# Side-chain edits in a minibinder against a bacterial PadR family regulator

The binder covers a patch of helices and neighbouring loops on its target, a bacterial DNA-binding transcriptional regulator of the PadR family. Tyrosine, isoleucine and proline side chains line the helical part, and a loop rich in arginine and glutamate lies alongside.

Target sequence: MDGLGRFAEPSVLILTSLAGGPKHGYALIKDIEGLAGTVVGPGTLYAALSRLQKSRLIEALPEEERRRPYQITPTGVQALRTYLEQARQVSTVGLKRLTAFA

Starting design, a helical minibinder of 91 residues: SVSLENQKELLALTDELESLLKEFVVKHNASQFEVNILKESVSLMRKFAGDAEKFRNYRSMIDQVVDYYPDSEIKKKIISVLDKLDKIAKQ

Predicted structure:
Amino acid sequence: MDGLGRFAEPSVLILTSLAGGPKHGYALIKDIEGLAGTVVGPGTLYAALSRLQKSRLIEALPEEERRRPYQITPTGVQALRTYLEQARQVSTVGLKRLTAFA
Amino acid sequence: SVSLENQKELLALTDELESLLKEFVVKHNASQFEVNILKESVSLMRKFAGDAEKFRNYRSMIDQVVDYYPDSEIKKKIISVLDKLDKIAKQ
Repeated sequence: MDGLGRFAEPSVLILTSLAGGPKHGYALIKDIEGLAGTVVGPGTLYAALSRLQKSRLIEALPEEERRRPYQITPTGVQALRTYLEQARQVSTVGLKRLTAFA
Repeated sequence: SVSLENQKELLALTDELESLLKEFVVKHNASQFEVNILKESVSLMRKFAGDAEKFRNYRSMIDQVVDYYPDSEIKKKIISVLDKLDKIAKQ
């Protein structure tokens, strides 16, 4: 983002994707690319999944056919909701103030 | 930990896997997005050969990409090499 840095941290994007249902690694990468236009590589993805799991914001489900799905936890839902609500409020105020610049 | 003989076999198999994946992306017209995912996954499998969980994660990434494509001889060869790599990584 041209001097503003990255739009959103990988952890927020992962939680947003998992709010739509449990997903394994490649499904997460594809969903995040589609929703945010951001490519999260396998290394970055699994590092973020590890951090989210240690923080109990997600949990791993039983592996199926060599694929480990993850799901968002109730704590993760609360954290994501708070983040998104704050982001929406800031965005709404910011866009409203920008209307002064015609 | 991986023995010297297993390390040599692992490197040979990851080189074979990389070659097969290059053939796969040409045959199936894989997108640059998929090509980049596969290349990074092979690199990470090689880097983390001594970490069974990480190795399995990156093998699984390759499986997931390849599974979106129709069956083919190149796909069968890739799966065979991945299975051999799994046996070495468990030792």

All structures and binding changes here come from a model's predictions, not from measurements. Each variant is made from the current lead, the best design so far, and compared with it.

## Phe33→Trp + Ser41→Glu

Built from the starting design, this variant is predicted to be a far weaker binder. Phe33, on binder helix 2, rests against target Tyr26, Ile29, Lys30, Glu33 and Val39, and tryptophan loses Glu33 and Val39. Binder Glu41 gains a hydrogen bond to target Tyr46, but binder Leu44, Tyr58 and Met61 all leave target Pro42. The larger side chains may shift the docking, though either edit could be responsible.

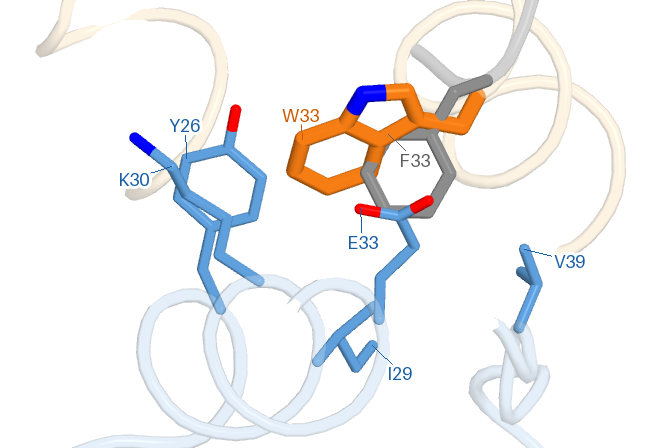
Phe33→Trp beside target Tyr26, Ile29, Lys30, Glu33 and Val39, with the old side chain gray, the new one orange and the target's residues blue. In every panel, a dashed line is a polar contact in that particular model; the description keeps to bonds found in a majority of the models.

## Met61→Ser + Val65→Ala

For this pair on helix 3, the predicted verdict is an impaired binder. Binder Met61 spreads across target Gly25, Tyr26, Ile29, Pro42 and Tyr46, a surface that serine hardly reaches. Binder Ala65 still meets target Tyr26 as valine does, so the lost methionine packing is the likelier cause.

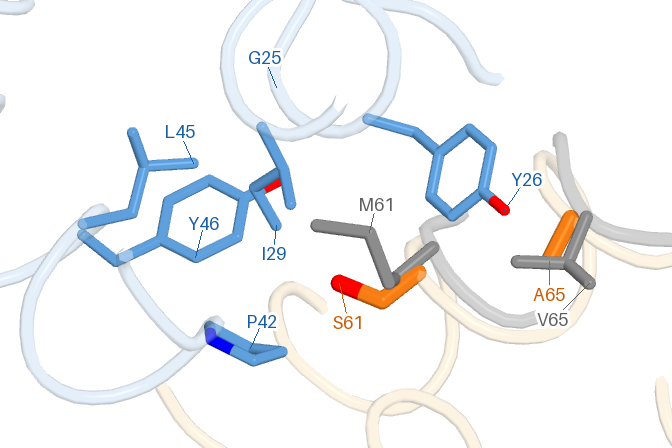
Met61→Ser + Val65→Ala with target Gly25, Tyr26, Ile29, Pro42 and Tyr46.

## Leu44→Ser + Arg56→Lys

Computed against the current lead, this variant comes out negative for binding. Serine gives up binder Leu44's nonpolar contact with target Pro42. Binder Lys56 forms a salt bridge with target Glu63, which the arginine only grazes, but also sits near the positive target Arg68. Lost packing, repulsion or both could outweigh the new bridge.

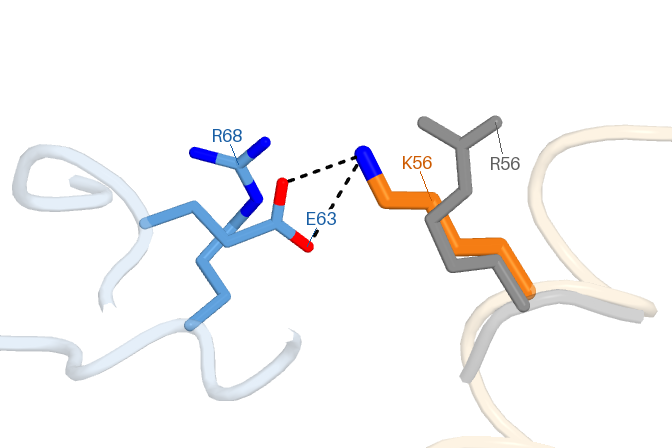
Arg56→Lys near target Glu63 and Arg68.

## Gln64→Glu + Tyr68→Glu

These helix 3 edits are expected to strengthen the complex. Binder Glu64 keeps glutamine's hydrogen bonds to target His24 and the Tyr26 backbone. Binder Glu68 stays against target Tyr26 and replaces a hydrogen bond to target Lys30 with a salt bridge, while binder Asp83 gains a bridge to target Arg66. Negative charge plausibly suits this basic stretch of the target. Both edits are carried forward.

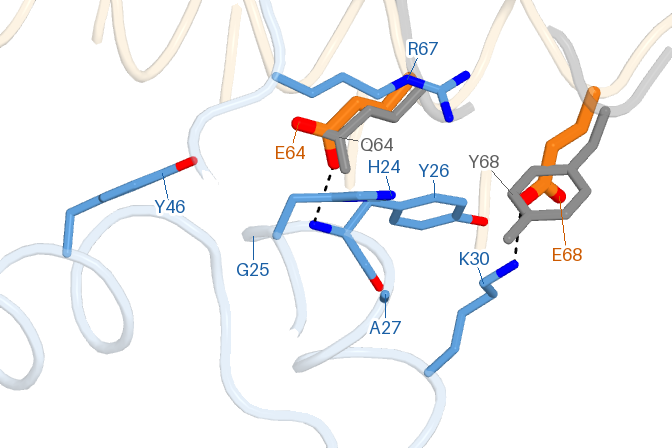
Gln64→Glu + Tyr68→Glu with target His24, Tyr26, Lys30 and Arg67.

## Arg59→Leu

Made from the new lead, this variant is the stronger binder in the prediction. Arg59, on binder helix 3, lies against target Arg66, putting positive charges side by side. Leucine scarcely contacts that residue, so relief of repulsion is the likely benefit. Binder Asp63 also gains a salt bridge to target Arg67, and binder Asp86 settles against target Arg66. Leu59 joins the lead.

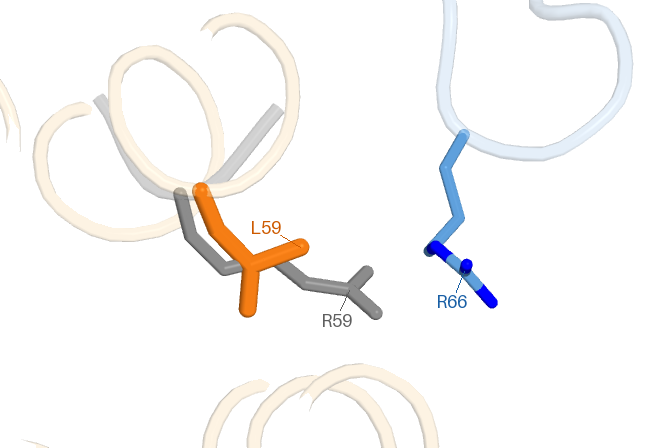
Arg59→Leu next to target Arg66.

## Asn57→Leu

The modelled verdict on this edit is an equivalent binder. Asparagine and leucine both lean on target Tyr46 from binder helix 3, and the greasier side chain finds no additional partner. The lead keeps Asn57.

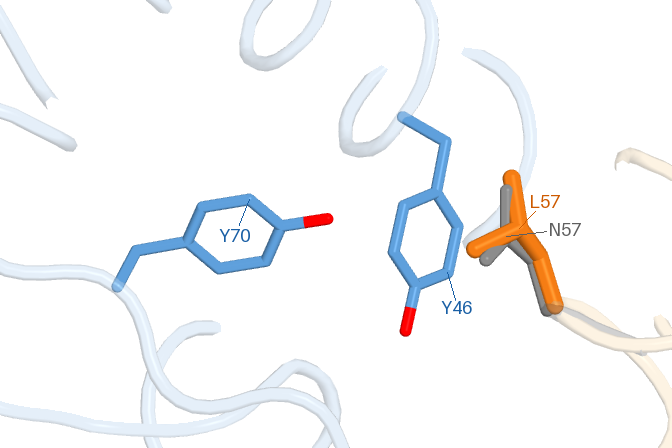
Asn57→Leu with target Tyr46 and Tyr70.

## Glu34→His + Ser60→Met + Glu64→Gln + Leu82→Val

Against the current lead, the computed outcome is positive for binding. On binder helix 2, His34 packs against and hydrogen bonds to target Tyr26, which glutamate only brushes. Binder Met60 trades serine's hydrogen bond to the target Arg66 backbone for packing on that residue, and the restored Gln64 picks up a bond to the same backbone.

On binder helix 4, Val82 meets target Arg66 and Asp86 forms a salt bridge with it. Binder Phe33 and Met61 lose target Tyr26 and Tyr46, respectively. The gains apparently outweigh those losses, but this variant cannot assign credit to one edit. All four are carried forward.

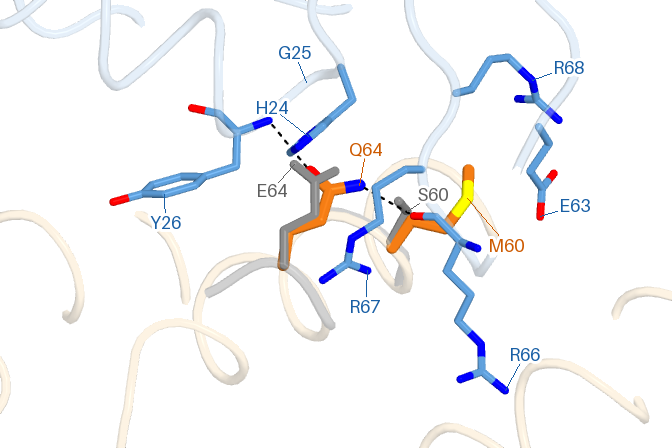
Glu64→Gln + Ser60→Met with target His24, Tyr26, Arg66 and Arg67.

## Phe33→Arg + Ser41→Phe + Asn57→Met + Met61→Ile

This set is expected to weaken the complex greatly. The model cannot place the binder reliably, so there are no new contacts to interpret. In the lead, binder Phe33 and Met61 both cover target Ile29 and nearby residues. A charge and a shorter, branched side chain might spoil that fit, but the other edits may also contribute.

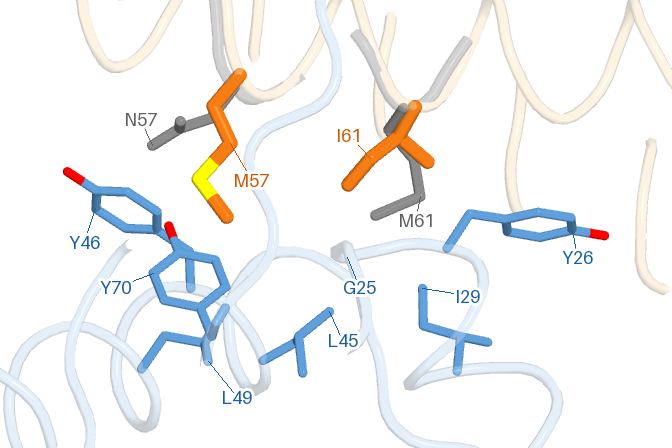
Met61→Ile + Asn57→Met with target Gly25, Tyr26, Ile29 and Tyr46.

## Val82→Leu

This reversion of the current lead is predicted to bind neither more strongly nor more weakly. Binder Leu82 loses most of valine's contact with target Arg66, and binder Asp86 stops packing there, while binder Met60 reaches target Glu63. Valine therefore seems unnecessary for the earlier gain, although it stays in the lead.

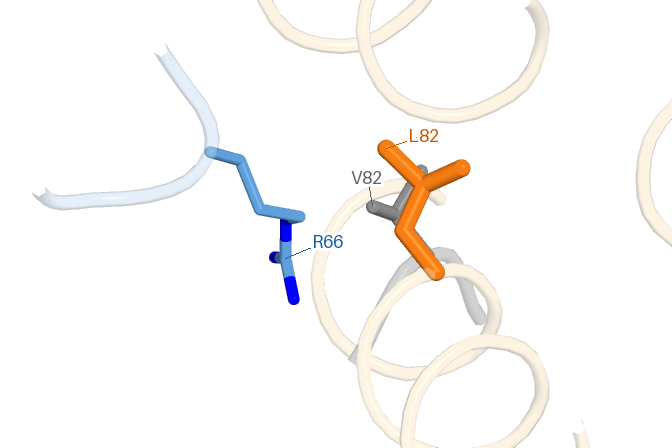
Val82→Leu beside target Arg66.

## Glu40→Ile + Asp63→Arg + Gln64→Met + Glu68→Val

Here the predicted verdict is a severely impaired binder. No trustworthy pose emerges, so only the old contacts offer clues. Binder Glu40 hydrogen bonds to the target Gly43 backbone, and binder Gln64 to target His24 and the Tyr26 and Arg66 backbones. Binder Asp63 and Glu68 pair with target Arg67 and Lys30. The edits remove all those bonding groups and add a positive charge by the target's arginines, which together could explain the drop.

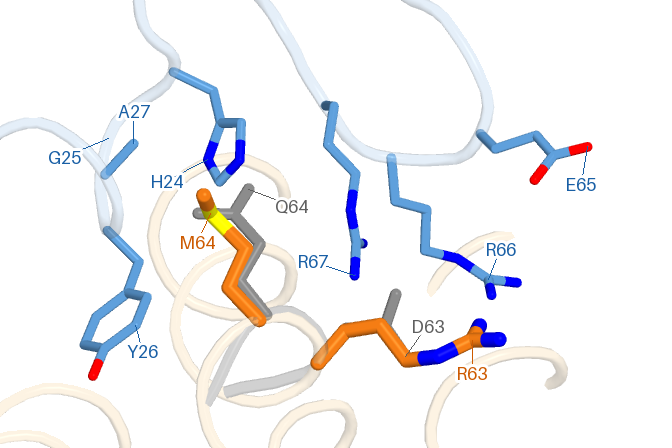
Gln64→Met + Asp63→Arg, laid onto the earlier design's pose, with target His24, Tyr26, Arg66 and Arg67.

## Gln64→Glu + Val82→Leu

The computed result for this pair is flat for binding. Binder Glu64 retains the hydrogen bonds to target His24 and the Tyr26 backbone but lacks the one to the Arg66 backbone, and binder Leu82 again only skims target Arg66. The lead is unchanged. Since undoing these two edits costs little, the earlier four-edit gain probably comes from His34, Met60 or both.

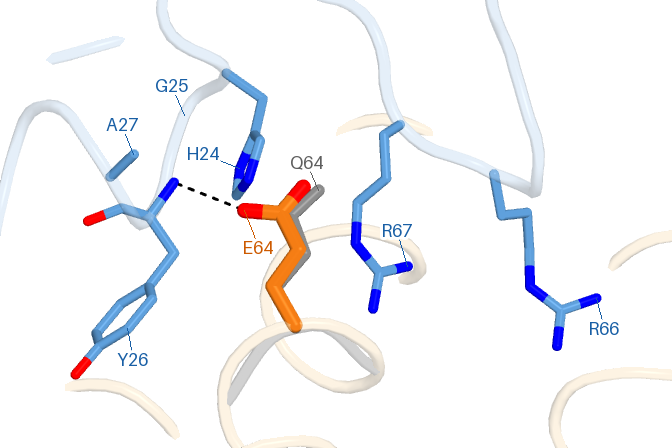
Gln64→Glu with target His24, Tyr26, Arg66 and Arg67.

## Phe33→Arg + Ile37→Arg + Tyr58→Phe + Asp86→Glu

Together these edits are expected to weaken the complex. Both new arginines form salt bridges with target Glu33, but binder position 33 loses target Ile29 and Val39, and binder His34 lets go of target Tyr26. Binder Glu86 lacks aspartate's bridge to target Arg66 and approaches the negative target Glu63. Binder Phe58 keeps the tyrosine's contacts. The new ion pairs seem unable to repay what is lost.

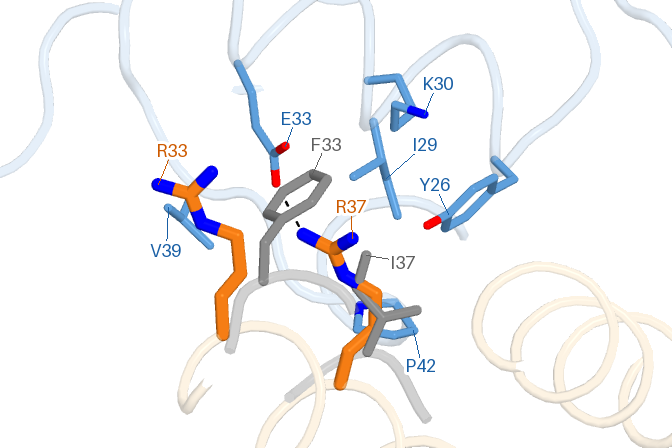
Phe33→Arg + Ile37→Arg with target Tyr26, Ile29, Glu33, Val39 and Pro42.

## Tyr58→Arg

Built from the current lead, this variant is modelled as the weaker binder. Tyr58, on binder helix 3, covers target Pro42, Gly43 and Tyr46, whereas arginine holds only Tyr46. Binder Met61 regains target Tyr46, but that does not make up the difference. A flat ring probably fits the proline and glycine surface better than a flexible, charged chain.

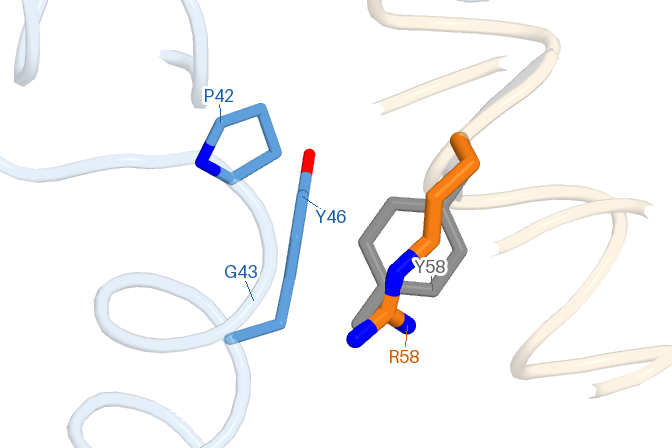
Tyr58→Arg with target Pro42, Gly43 and Tyr46.

## Ser41→Lys + Arg56→Tyr

The prediction for this pair is a badly impaired binder, and its placement is too uncertain to read contacts from. In the lead, binder Arg56 forms a salt bridge with target Glu63, which tyrosine cannot do. Binder Ser41 sits at the edge of target Pro42, where lysine may be too large. The two effects cannot be separated here.

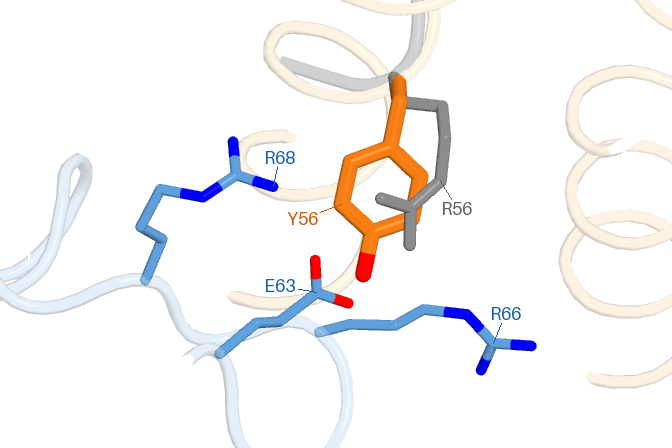
Arg56→Tyr, laid onto the earlier design's pose, with target Glu63, Arg66 and Arg68.

## Asp83→Gly

Compared with the current lead, computed binding is about level. Glycine removes a salt bridge between binder helix 4 and target Arg66. Binder Asp86 also pairs with that arginine, which may make Asp83 dispensable. The edit is not carried forward.

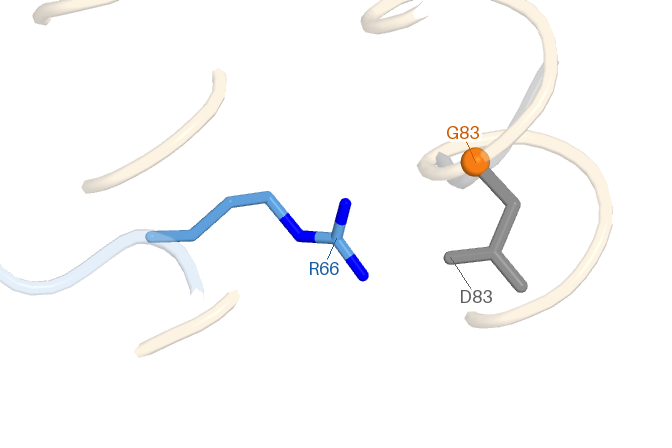
Asp83→Gly near target Arg66.

## Gln64→Leu

This edit is expected to loosen the complex. Leucine still fits against target His24, Tyr26 and Arg67, but its side chain cannot make glutamine's hydrogen bonds. Binder Ile37, Tyr58 and Val82 also lose some packing. Since glutamate is tolerated here, the position appears to need a polar tip that can bond to target His24 and the Tyr26 backbone.

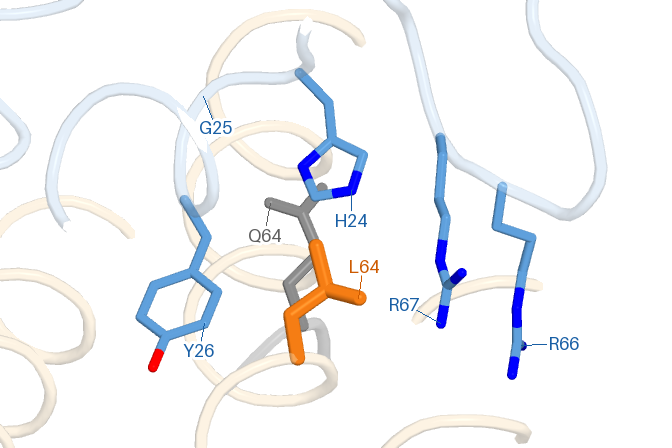
Gln64→Leu with target His24, Tyr26, Arg66 and Arg67.

## His34→Tyr + Met61→Gln

This variant of the current lead is predicted to be much the weaker binder. Binder Tyr34 stays against target Tyr26 but loses histidine's hydrogen bond. Binder Gln61 bonds to the target Tyr26 backbone and touches Tyr46, yet gives up methionine's packing on target Gly25, Ile29 and Pro42. An amide may suit that nonpolar surface poorly, echoing the Ser61 variant, though neither tests position 61 alone.

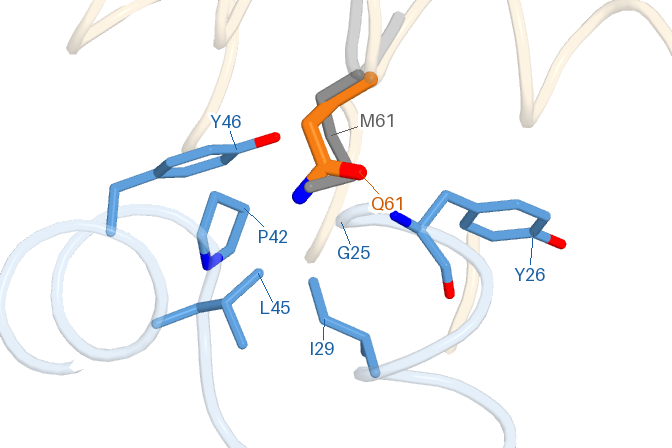
Met61→Gln with target Gly25, Tyr26, Ile29, Pro42 and Tyr46.

## Phe33→Asn + Glu40→Tyr + Tyr58→Met + Gln64→Tyr

The modelled verdict is a greatly impaired binder. Binder Asn33 hydrogen bonds to target Glu33 but leaves Ile29 and Val39. Binder Tyr40 loses the bond to the target Gly43 backbone, and binder Met58 no longer covers that glycine. Binder Tyr64 keeps the bond to the target Arg66 backbone but not those to His24 and Tyr26. With packing and hydrogen bonds lost together, the damage may well be shared.

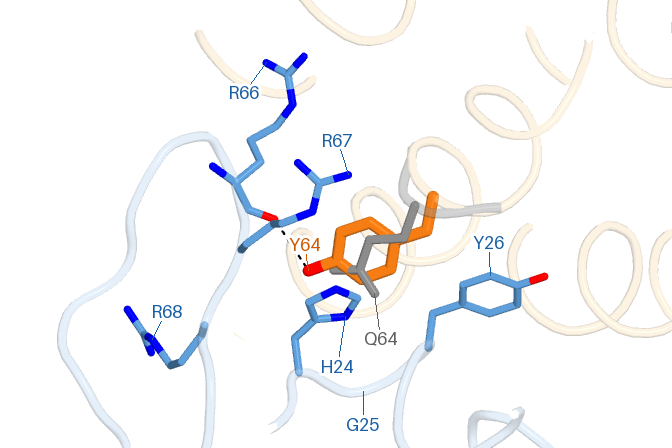
Gln64→Tyr with target His24, Tyr26, Arg66 and Arg67.

## The overall best design and what the target wants

The best design is the lead formed by Glu34→His + Ser60→Met + Glu64→Gln + Leu82→Val, and it is predicted to bind far better than the start. Its net edits are Glu34→His + Arg59→Leu + Ser60→Met + Tyr68→Glu + Leu82→Val.

Final sequence: SVSLENQKELLALTDELESLLKEFVVKHNASQFHVNILKESVSLMRKFAGDAEKFRNYLMMIDQVVDEYPDSEIKKKIISVVDKLDKIAKQ

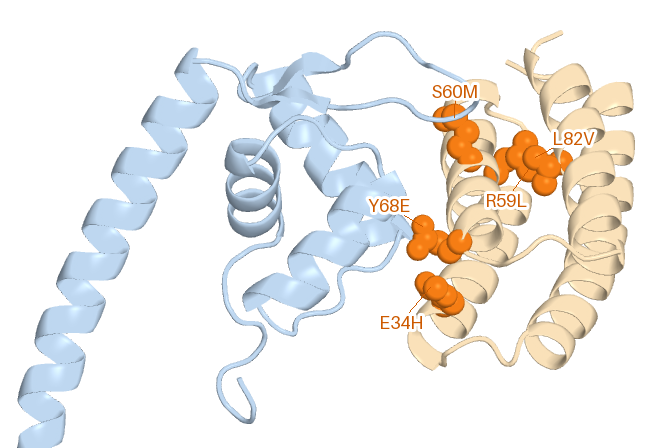
The whole final complex, with the target pale blue, the binder pale orange and side chains that differ from the start as orange spheres.

The predictions favor broad nonpolar packing over target Ile29, Val39, Pro42 and Tyr46, supplied by binder Phe33, Leu44, Tyr58 and Met61. Only position 58 is tested alone, so the case for the others rests on combined edits. Around target His24 and Tyr26, they favor hydrogen bonding from glutamine or glutamate at binder position 64, and possibly histidine at 34. Binder Glu40, which bonds to the target Gly43 backbone, also looks worth keeping.

Near target Lys30, Arg66 and Arg67, the predictions favor acidic or neutral binder residues such as Glu68, Asp63, Asp86, Leu59 and Met60. Binder positions 57, 82 and 83 tolerate the single edits tried. The predictions argue against positive charge beside target Arg66, and against trading nonpolar packing for a new salt bridge or hydrogen bond. Binder position 41 is probably best kept small, since every variant that enlarges it is predicted to bind far worse, although each carries other edits too.